The site on the bacterial [ribosomal protein bS18]-alanine N-acetyltransferase posed a problem of mixed chemistry. Its strands and loops set acidic and basic side chains close beside aromatic rings and aliphatic groups, so a binder had to cover nonpolar surface without stripping water from charges it could not pair. The binder was a nanobody of 122 residues.

Target sequence: MSLEESLLFREATVADLKSIMNVENAAFTVPWTEAAFRNEFIINQYAYYLLAVHEEQVVGYAGVWLVLDEGHITNIAIHPDYQGNHYGEALLREMIRVAKERGIVRMTLEVRVSNDVAQGLYKKLGFQDGAIRKNYYPDTKEDALVMWVDL

Starting nanobody: QVQLQESGGGLVQAGGSLRLSCAASGNISDIYKMGWYRQAPGKEREFVASIILGVATLYADSVKGRFTISRDNAKNTVYLQMNSLKPEDTAVYYCAVTKMGSGPRGTPHVYWGQGTQVTVSS

A model of the two together, with the target as the first chain:
Amino acid sequence: MSLEESLLFREATVADLKSIMNVENAAFTVPWTEAAFRNEFIINQYAYYLLAVHEEQVVGYAGVWLVLDEGHITNIAIHPDYQGNHYGEALLREMIRVAKERGIVRMTLEVRVSNDVAQGLYKKLGFQDGAIRKNYYPDTKEDALVMWVDL
Amino acid sequence: QVQLQESGGGLVQAGGSLRLSCAASGNISDIYKMGWYRQAPGKEREFVASIILGVATLYADSVKGRFTISRDNAKNTVYLQMNSLKPEDTAVYYCAVTKMGSGPRGTPHVYWGQGTQVTVSS
């Protein structure tokens, strides 16, 4: 059984905050706060979060805002100890599948113009280059590439 | 606050054409998407067409080849040209505008027009 075949997916709820924070803190040097994620689960009516689970351990998450007919991906993160196993691709494919079931016809995202790895993954999944949002990332003032895909 | 003014609905014979307009005013900076949705009696509101940030137009399969969305950026107005109309196109048509918040994870906000009736008689 490949690692990819043993990966399971489920919707996240506020009960999963600790697991999400474990992934977030491990994956990012400037992680989103627990309070920010709590606001996503409790207040943001558009938010939908998906967990990737390997052997009962949360190894990744993906977030999306489902707004009318469109999904806007907020983040995809895989715990560093599990990277290189195609889990990011698997999680994104599952997010797209779930979005389709919910009537979503287009997905969009922002990605750093310097992040060739993430852009490559999104292009593999059919995302196309779109607009540039100047000075989008407050830490570096780096531009964002907006990418999109029709479903 | 964004205000949307719709116009162009009405009664038309099958095979005919109508052109809907939706003018956006108020705080119209940072509009991300403008689009059209429709709702027939007893059915859920459904997507018709949209245009985002100069990237692409998108159409529901049921209207491809018959409807065309376009935008006049100087007037902040979106149009829906509806050709070869069928009785199943009968619905209230709603204009919608989505603004995204500034920077990463800025929360979206959706503004709706009042709707305009389109009736296609057989």
């Amino acid at each position: 059984m490949s690692l990819e075949e043993s990966l399971l997916f489920r919707e996240a709820t506020v009960a999963d905050l600790k697991s999400i924070m474990n992934v977030e803190n491990a994956a990012f040097t400037v992680p989103w706060t627990e309070a920010a994620f709590r606001n996503e689960f409790i207040i943001n009516q558009y938010a939908y979060y998906l967990l990737a689970v390997h052997e009962e351990q949360v190894v990744g998450y993906a977030g999306v805002w489902l707004v009318l007919d469109e999904g806007h991906i907020t983040n995809i993160a895989i715990h560093p100890d599990y990277q290189g196993n195609h889990y990011g691709e698997a999680l994104l494919r599952e997010m797209i599948r779930v979005a389709k079931e919910r009537g979503i016809v287009r997905m969009t995202l922002e990605v750093r113009v310097s992040n060739d790895v993430a852009q490559g993954l999104y292009k593999k999944l059919g995302f196309q280059d779109g607009a540039i949002r100047k000075n989008y990332y407050p830490d570096t003032k780096e531009d964002a590439l907006v990418m999109w895909v029709d479903l | 606050q964004v205000q949307l003014q719709e116009s162009g609905g009405g009664l038309v014979q099958a095979g005919g054409s109508l052109r809907l307009s939706c003018a956006a005013s108020g705080n119209i900076s940072d509009i991300y998407k403008m689009g059209w949705y429709r709702q027939a009696p007893g059915k859920e509101r459904e997507f018709v067409a949209s245009i985002i940030l100069g990237v692409a137009t998108l159409y529901a399969d049921s209207v491809k080849g018959r409807f065309t969305i376009s935008r006049d950026n100087a007037k902040n107005t979106v149009y829906l040209q509806m050709n070869s109309l069928k009785p199943e196109d009968t619905a209230v048509y709603y204009c919608a505008v989505t603004k995204m918040g500034s920077g990463p994870r800025g929360t979206p906000h959706v503004y709706w027009g009042q709707g305009t009736q389109v009736t296609v008689s057989s």

All structures, and all judgments of whether a change helped or hurt binding, were computed rather than measured. Each step was made on, and compared with, the best design so far, called the reference. Residues are numbered sequentially along each chain, not by an antibody scheme.

## Step 1: position 110

Changing valine 110 to tyrosine, in CDR3, decreased predicted affinity. The valine had rested against the target's Leu68, a pairing of two aliphatic side chains. The variant could not be placed reliably, so its contacts were unknown, but a large ring with a hydroxyl may have fitted poorly there. The starting design remained the reference.

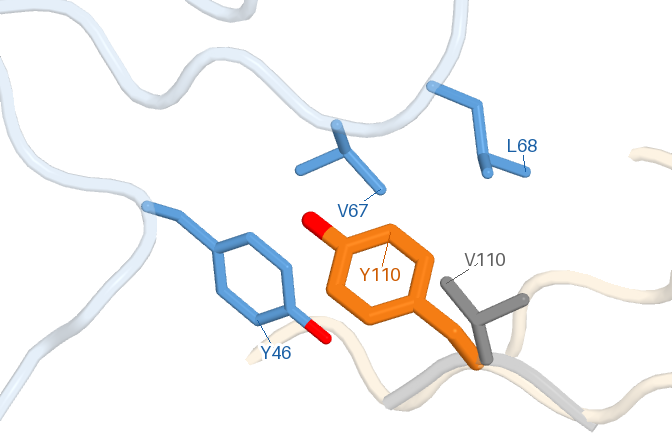
Valine 110 (gray) to tyrosine (orange), overlaid on the earlier pose, with the target's Tyr46, Val67 and Leu68 in blue. Each close-up shows one of several predicted models, with close polar atoms joined by dashes; the text counts only contacts that most of the models share.

## Step 2: position 107

Threonine 107 to glutamine, also in CDR3, was computed to be favorable. The threonine had only grazed the target's Asn44 and Trp65, whereas glutamine formed a hydrogen bond to Glu40 on a target helix. The longer side chain probably brought a donor within reach of that carboxylate. Elsewhere, the binder's Ser50 gained a hydrogen bond to the target's Glu70, and its Val55 met the target's Ala131. This design became the reference.

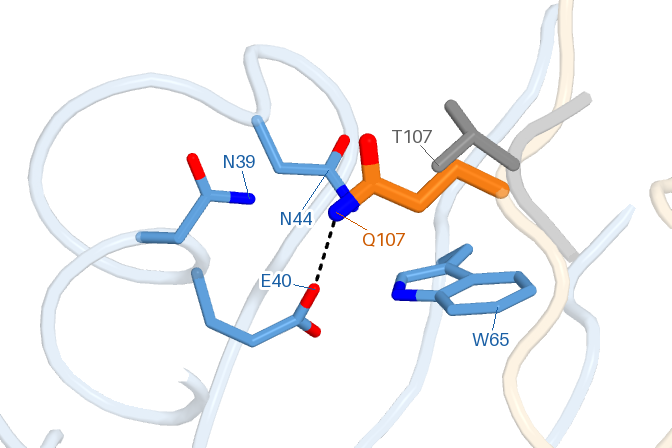
Threonine 107 to glutamine, with the target's Asn39, Glu40, Asn44 and Trp65.

## Step 3: positions 102 and 106

Serine 102 to glutamate and glycine 106 to leucine, made together in CDR3, decreased predicted affinity. Both original residues had made only faint contact, the serine with the target's Arg133 and the glycine with its Trp65. Glutamate near arginine and leucine near tryptophan look complementary, but no dependable pose emerged to support either pairing. The cost could not be divided between the changes, and both were dropped.

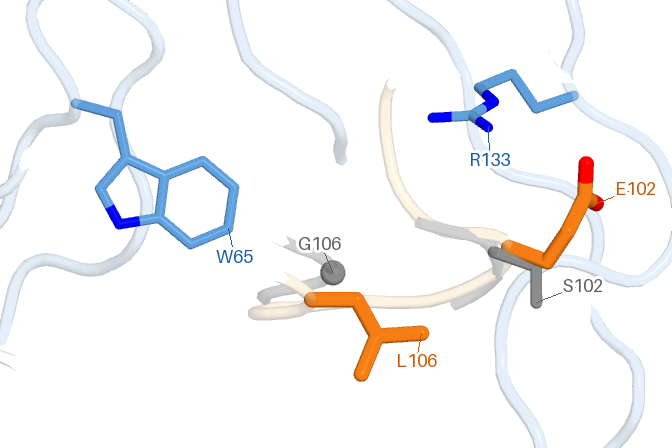
Serine 102 to glutamate and glycine 106 to leucine, with the target's Trp65 and Arg133.

## Step 4: position 108

With proline 108 changed to glycine, predicted affinity decreased sharply. This CDR3 proline had nestled against the target's Tyr46, Trp65 and Val67. The variant's placement was uncertain, but glycine would be expected to remove both the nonpolar ring that covered this patch and the restraint that proline puts on a loop. Proline was retained.

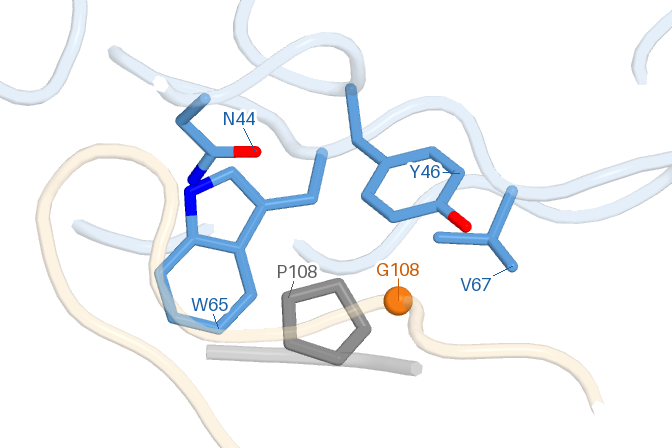
Proline 108 to glycine, overlaid on the earlier pose, with the target's Tyr46, Trp65 and Val67.

## Step 5: position 108

Proline 108 to aspartate was computed to be strongly unfavorable. Again the model settled on no trustworthy arrangement. Had the loop stayed in place, a carboxylate would have faced the target's Tyr46, Trp65 and Val67, probably losing water with little compensation. The reference stood.

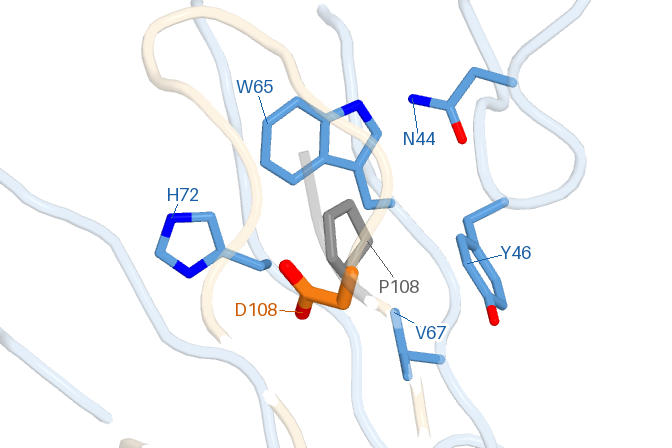
Proline 108 to aspartate, overlaid on the earlier pose, with the target's Tyr46, Trp65, Val67 and His72.

## Step 6: position 108

Changing proline 108 to methionine brought a large decrease in predicted affinity. No reliable contacts could be read from the variant, and it was set aside. Methionine is nonpolar, so hydrophobicity alone did not seem to satisfy the patch around the target's Trp65. Together, the three replacements suggested that proline's compact shape, its hold on the backbone, or both were what mattered.

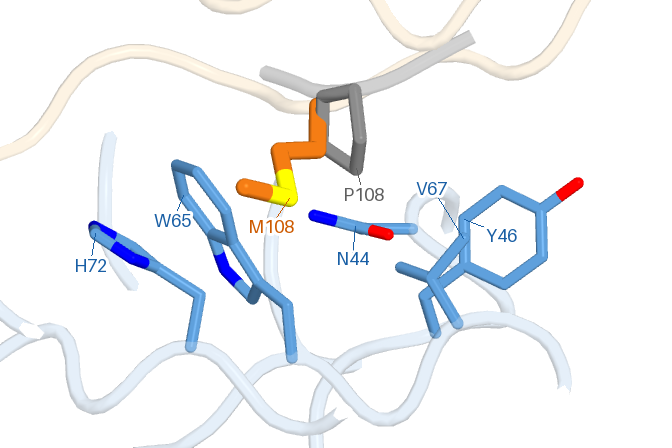
Proline 108 to methionine, with the target's Tyr46, Trp65, Val67 and His72.

## Step 7: position 106

Glycine 106 to alanine was computed to be unfavorable. The glycine had scarcely reached the target's Trp65 and the variant had no well-defined pose, so contacts did not explain the result. The loop may have needed a backbone conformation, or a close approach, that only glycine allows. That would also fit the leucine variant of step 3. Glycine stayed.

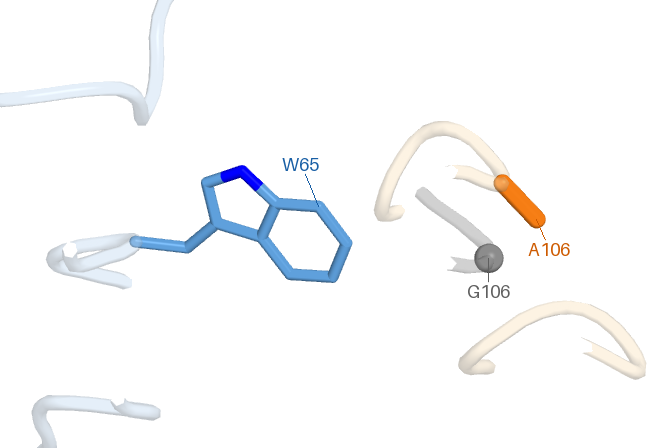
Glycine 106 to alanine, overlaid on the earlier pose, with the target's Trp65.

## Step 8: position 56

When alanine 56 in CDR2 was changed to glycine, predicted affinity increased greatly. The alanine had lain against the target's Trp148 and made a backbone hydrogen bond to its Arg106. Glycine only brushed Arg106, so the local contacts did not account for the gain.

The interface shifted elsewhere. The binder's Tyr32 gained packing and a hydrogen bond with the target's Glu70, and its Lys33 gained a hydrogen bond to the backbone of the target's Val67. In exchange, the target's Glu70 lost its packing with Lys33 and its hydrogen bond from the binder's Ser50, and the binder's Leu53 left the target's Ala131. A smaller, more flexible residue may have let the nanobody seat itself differently. The change was carried forward.

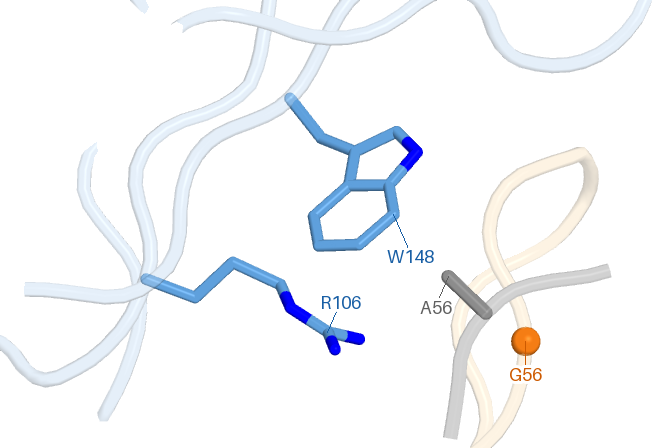
Alanine 56 to glycine, with the target's Arg106 and Trp148.

## Step 9: position 100

Methionine 100 to histidine, in CDR3, was computed to be favorable. Both side chains lay against the target's Trp65 and His72, so no new partner explained the improvement. A flat imidazole may have matched those two rings better than a flexible thioether chain, with less freedom to lose on binding. The histidine entered the reference.

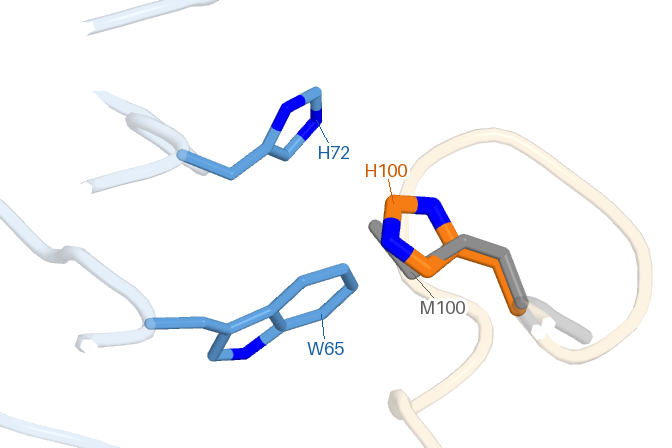
Methionine 100 to histidine, with the target's Trp65 and His72.

## Step 10: positions 32 and 50

Tyrosine 32 to threonine in CDR1, combined with serine 50 to asparagine in CDR2, was computed to be highly unfavorable. The tyrosine had hydrogen-bonded to the target's Glu70, His72 and Thr108, while threonine held no lasting contact. The binder's His100 also lost its packing against the target's His72. At position 50, asparagine kept serine's hydrogen bond to the target's Asp69. The contacts pointed toward the shortening at position 32, but neither change was tested alone. Both were discarded.

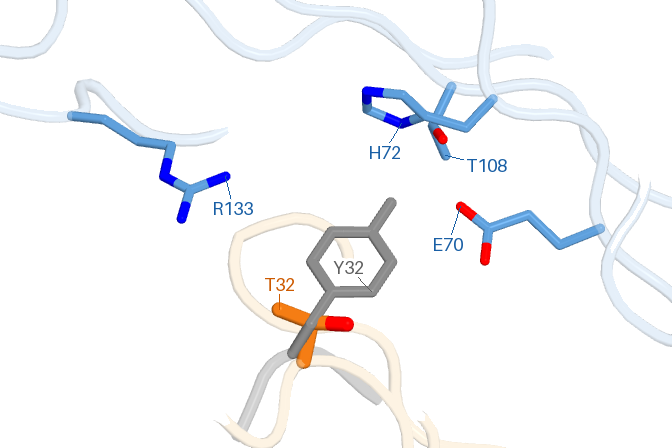
Tyrosine 32 to threonine, with the target's Glu70, His72, Thr108 and Arg133.

## Step 11: position 55

Changing valine 55 to histidine, in CDR2, decreased predicted affinity steeply. Valine had sat against the target's Arg106 and Trp148, and histidine lay against its Ala131 instead. Farther off, the binder's Tyr32 lost its hold on the target's Glu70, and its Lys33 lost the bond to the target's Val67 backbone, undoing contacts gained in step 8. The larger, more polar ring probably disturbed how the nanobody sat. Valine was kept.

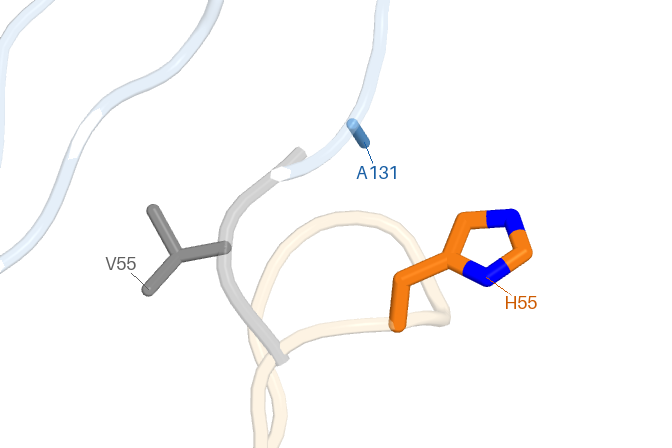
Valine 55 to histidine, with the old binder overlaid on the new pose beside the target's Ala131.

## Step 12: positions 32 and 58

Tyrosine 32 to histidine in CDR1, together with leucine 58 to valine in CDR2, increased predicted affinity. Histidine kept the packing and hydrogen bond with the target's Glu70 but gave up the bonds to its His72 and Thr108. Valine covered the target's Val105 and Arg106, as leucine had. The binder's Lys33 gained packing against the target's Asp69 and Glu70, and its Ile52 against the target's Arg106.

Two somewhat smaller side chains may have allowed a closer fit, though neither could be credited separately. The result did suggest that two of tyrosine's three hydrogen bonds were dispensable in this setting. Both changes passed into the reference.

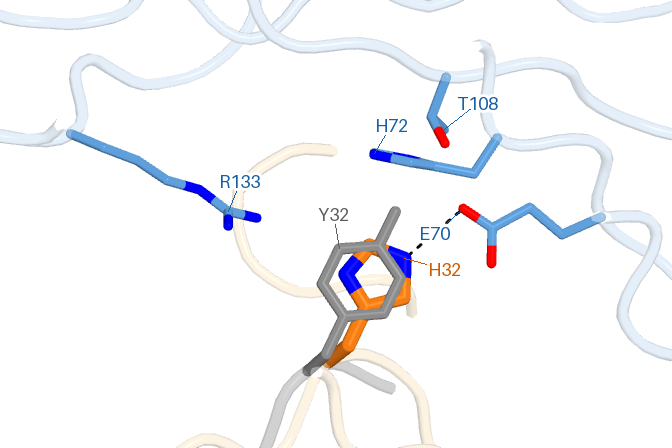
Tyrosine 32 to histidine, with the target's Glu70, His72, Thr108 and Arg133.

## Step 13: positions 55 and 105

Valine 55 to phenylalanine in CDR2 and arginine 105 to isoleucine in CDR3 were jointly computed to be unfavorable. Phenylalanine stayed on the target's Trp148 and traded its Arg106 for Thr108 and Val146. The binder's arginine had formed a salt bridge with the target's Glu24 and leaned on its Trp32, and isoleucine found no stable partner.

Neighboring CDR3 contacts went too: Pro104 left the target's Tyr137 and Pro138, and Gln107 lost its bond to the target's Glu40. Removing the arginine may have loosened the loop, although the phenylalanine could also have contributed. Neither change was kept.

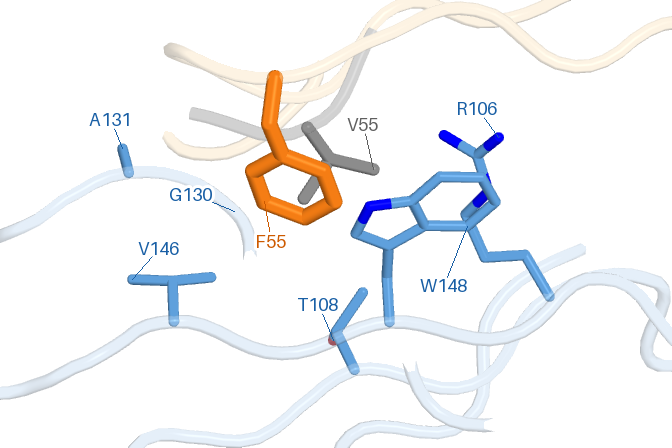
Valine 55 to phenylalanine, with the target's Arg106, Thr108, Val146 and Trp148.

## Step 14: position 50

With serine 50 changed to aspartate, predicted affinity decreased by a wide margin. This CDR2 serine had hydrogen-bonded to the target's Asp69. Aspartate instead touched and hydrogen-bonded to the target's Tyr46. The binder's Lys33 lost its packing against the target's Asp69 and Glu70, and its Gln107 lost the bond to the target's Glu40. Unlike serine or asparagine, a charged aspartate side chain cannot donate a hydrogen bond, and repulsion from Asp69 plausibly shifted the binder. The reference was unchanged.

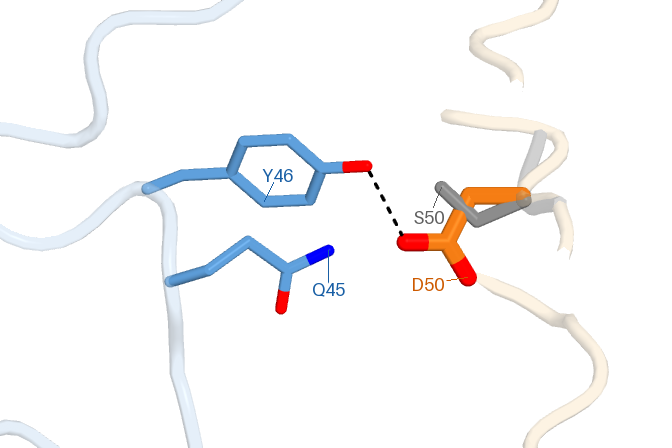
Serine 50 to aspartate, with the old binder overlaid on the new pose beside the target's Gln45 and Tyr46.

## Step 15: position 33

Lysine 33 to leucine, in CDR1, was computed to be unfavorable. Lysine had formed salt bridges with the target's Asp69 and Glu70 and a hydrogen bond to its Val67 backbone. Leucine, with no charge or side-chain donor, merely skimmed the target's Leu68, Asp69 and Glu70.

The binder's Thr98 and Val110 gained contact with the target's Leu68, but its Ile52 came off the target's Arg106 and Thr108, and its Gln107 lost the bond to the target's Glu40. The added packing apparently could not replace the charge pairing, and lysine stayed.

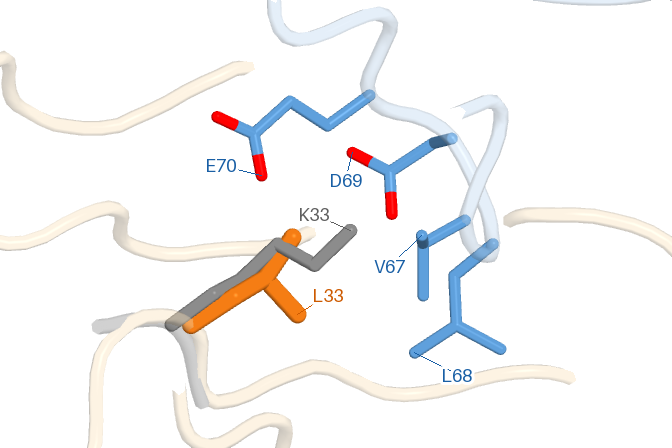
Lysine 33 to leucine, with the target's Val67, Leu68, Asp69 and Glu70.

## Step 16: position 52

Isoleucine 52 to aspartate, in CDR2, produced a large decrease in predicted affinity. Isoleucine had fitted against the target's Glu70, Arg106 and Thr108. Aspartate placed a negative charge close to Glu70, and the binder's Lys33 lost its packing against the target's Asp69. Repulsion and the loss of nonpolar bulk probably both contributed. The change was rejected.

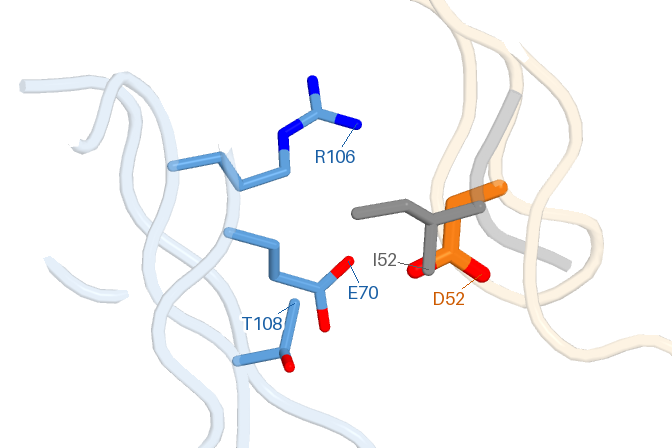
Isoleucine 52 to aspartate, with the target's Glu70, Arg106 and Thr108.

## What the predictions favored

The best design was the reference set in step 12, with a predicted affinity far above that of the start and a confidently modelled interface. It carried tyrosine 32 to histidine, alanine 56 to glycine, leucine 58 to valine, methionine 100 to histidine and threonine 107 to glutamine.

Final nanobody: QVQLQESGGGLVQAGGSLRLSCAASGNISDIHKMGWYRQAPGKEREFVASIILGVGTVYADSVKGRFTISRDNAKNTVYLQMNSLKPEDTAVYYCAVTKHGSGPRGQPHVYWGQGTQVTVSS

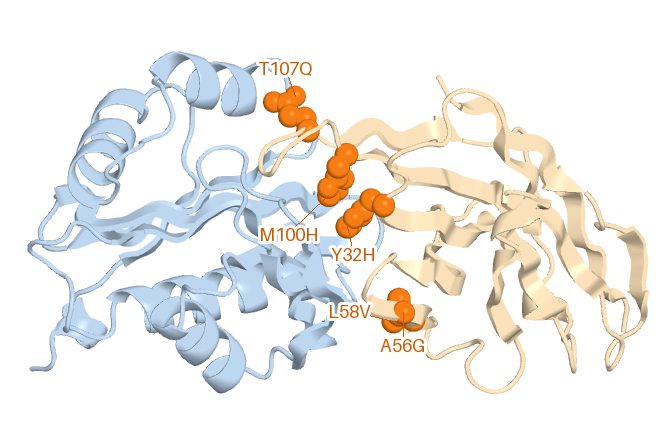
The whole final complex, with the target in pale blue, the binder in pale orange and the side chains that differ from the start as orange spheres.

Around the target's Asp69 and Glu70, the predictions favored positive charge and hydrogen-bond donors from the binder: Lys33, Ser50, framework Tyr37 and a polar ring at position 32. Across the target's Val105, Arg106, Thr108 and Trp148, they favored branched aliphatic side chains at binder positions 52, 55 and 58, with glycine at 56. Framework Phe47 and Trp112 added packing but, like Tyr37, were never varied.

In CDR3, the predictions favored Pro108 on the target's Tyr46, Trp65 and Val67, His100 against the target's Trp65 and His72, and glycine at 106. The binder's Gln107 and Arg105 reached two more target carboxylates, Glu40 and Glu24 respectively, though the arginine's share was never isolated.

The predictions weighed most heavily against replacing the binder's Pro108, putting aspartate at 50 or 52 near the target's acidic pair, placing histidine at 55, and combining threonine at 32 with asparagine at 50. Less severely, they disfavored leucine in place of Lys33 and added bulk at binder positions 106 and 110.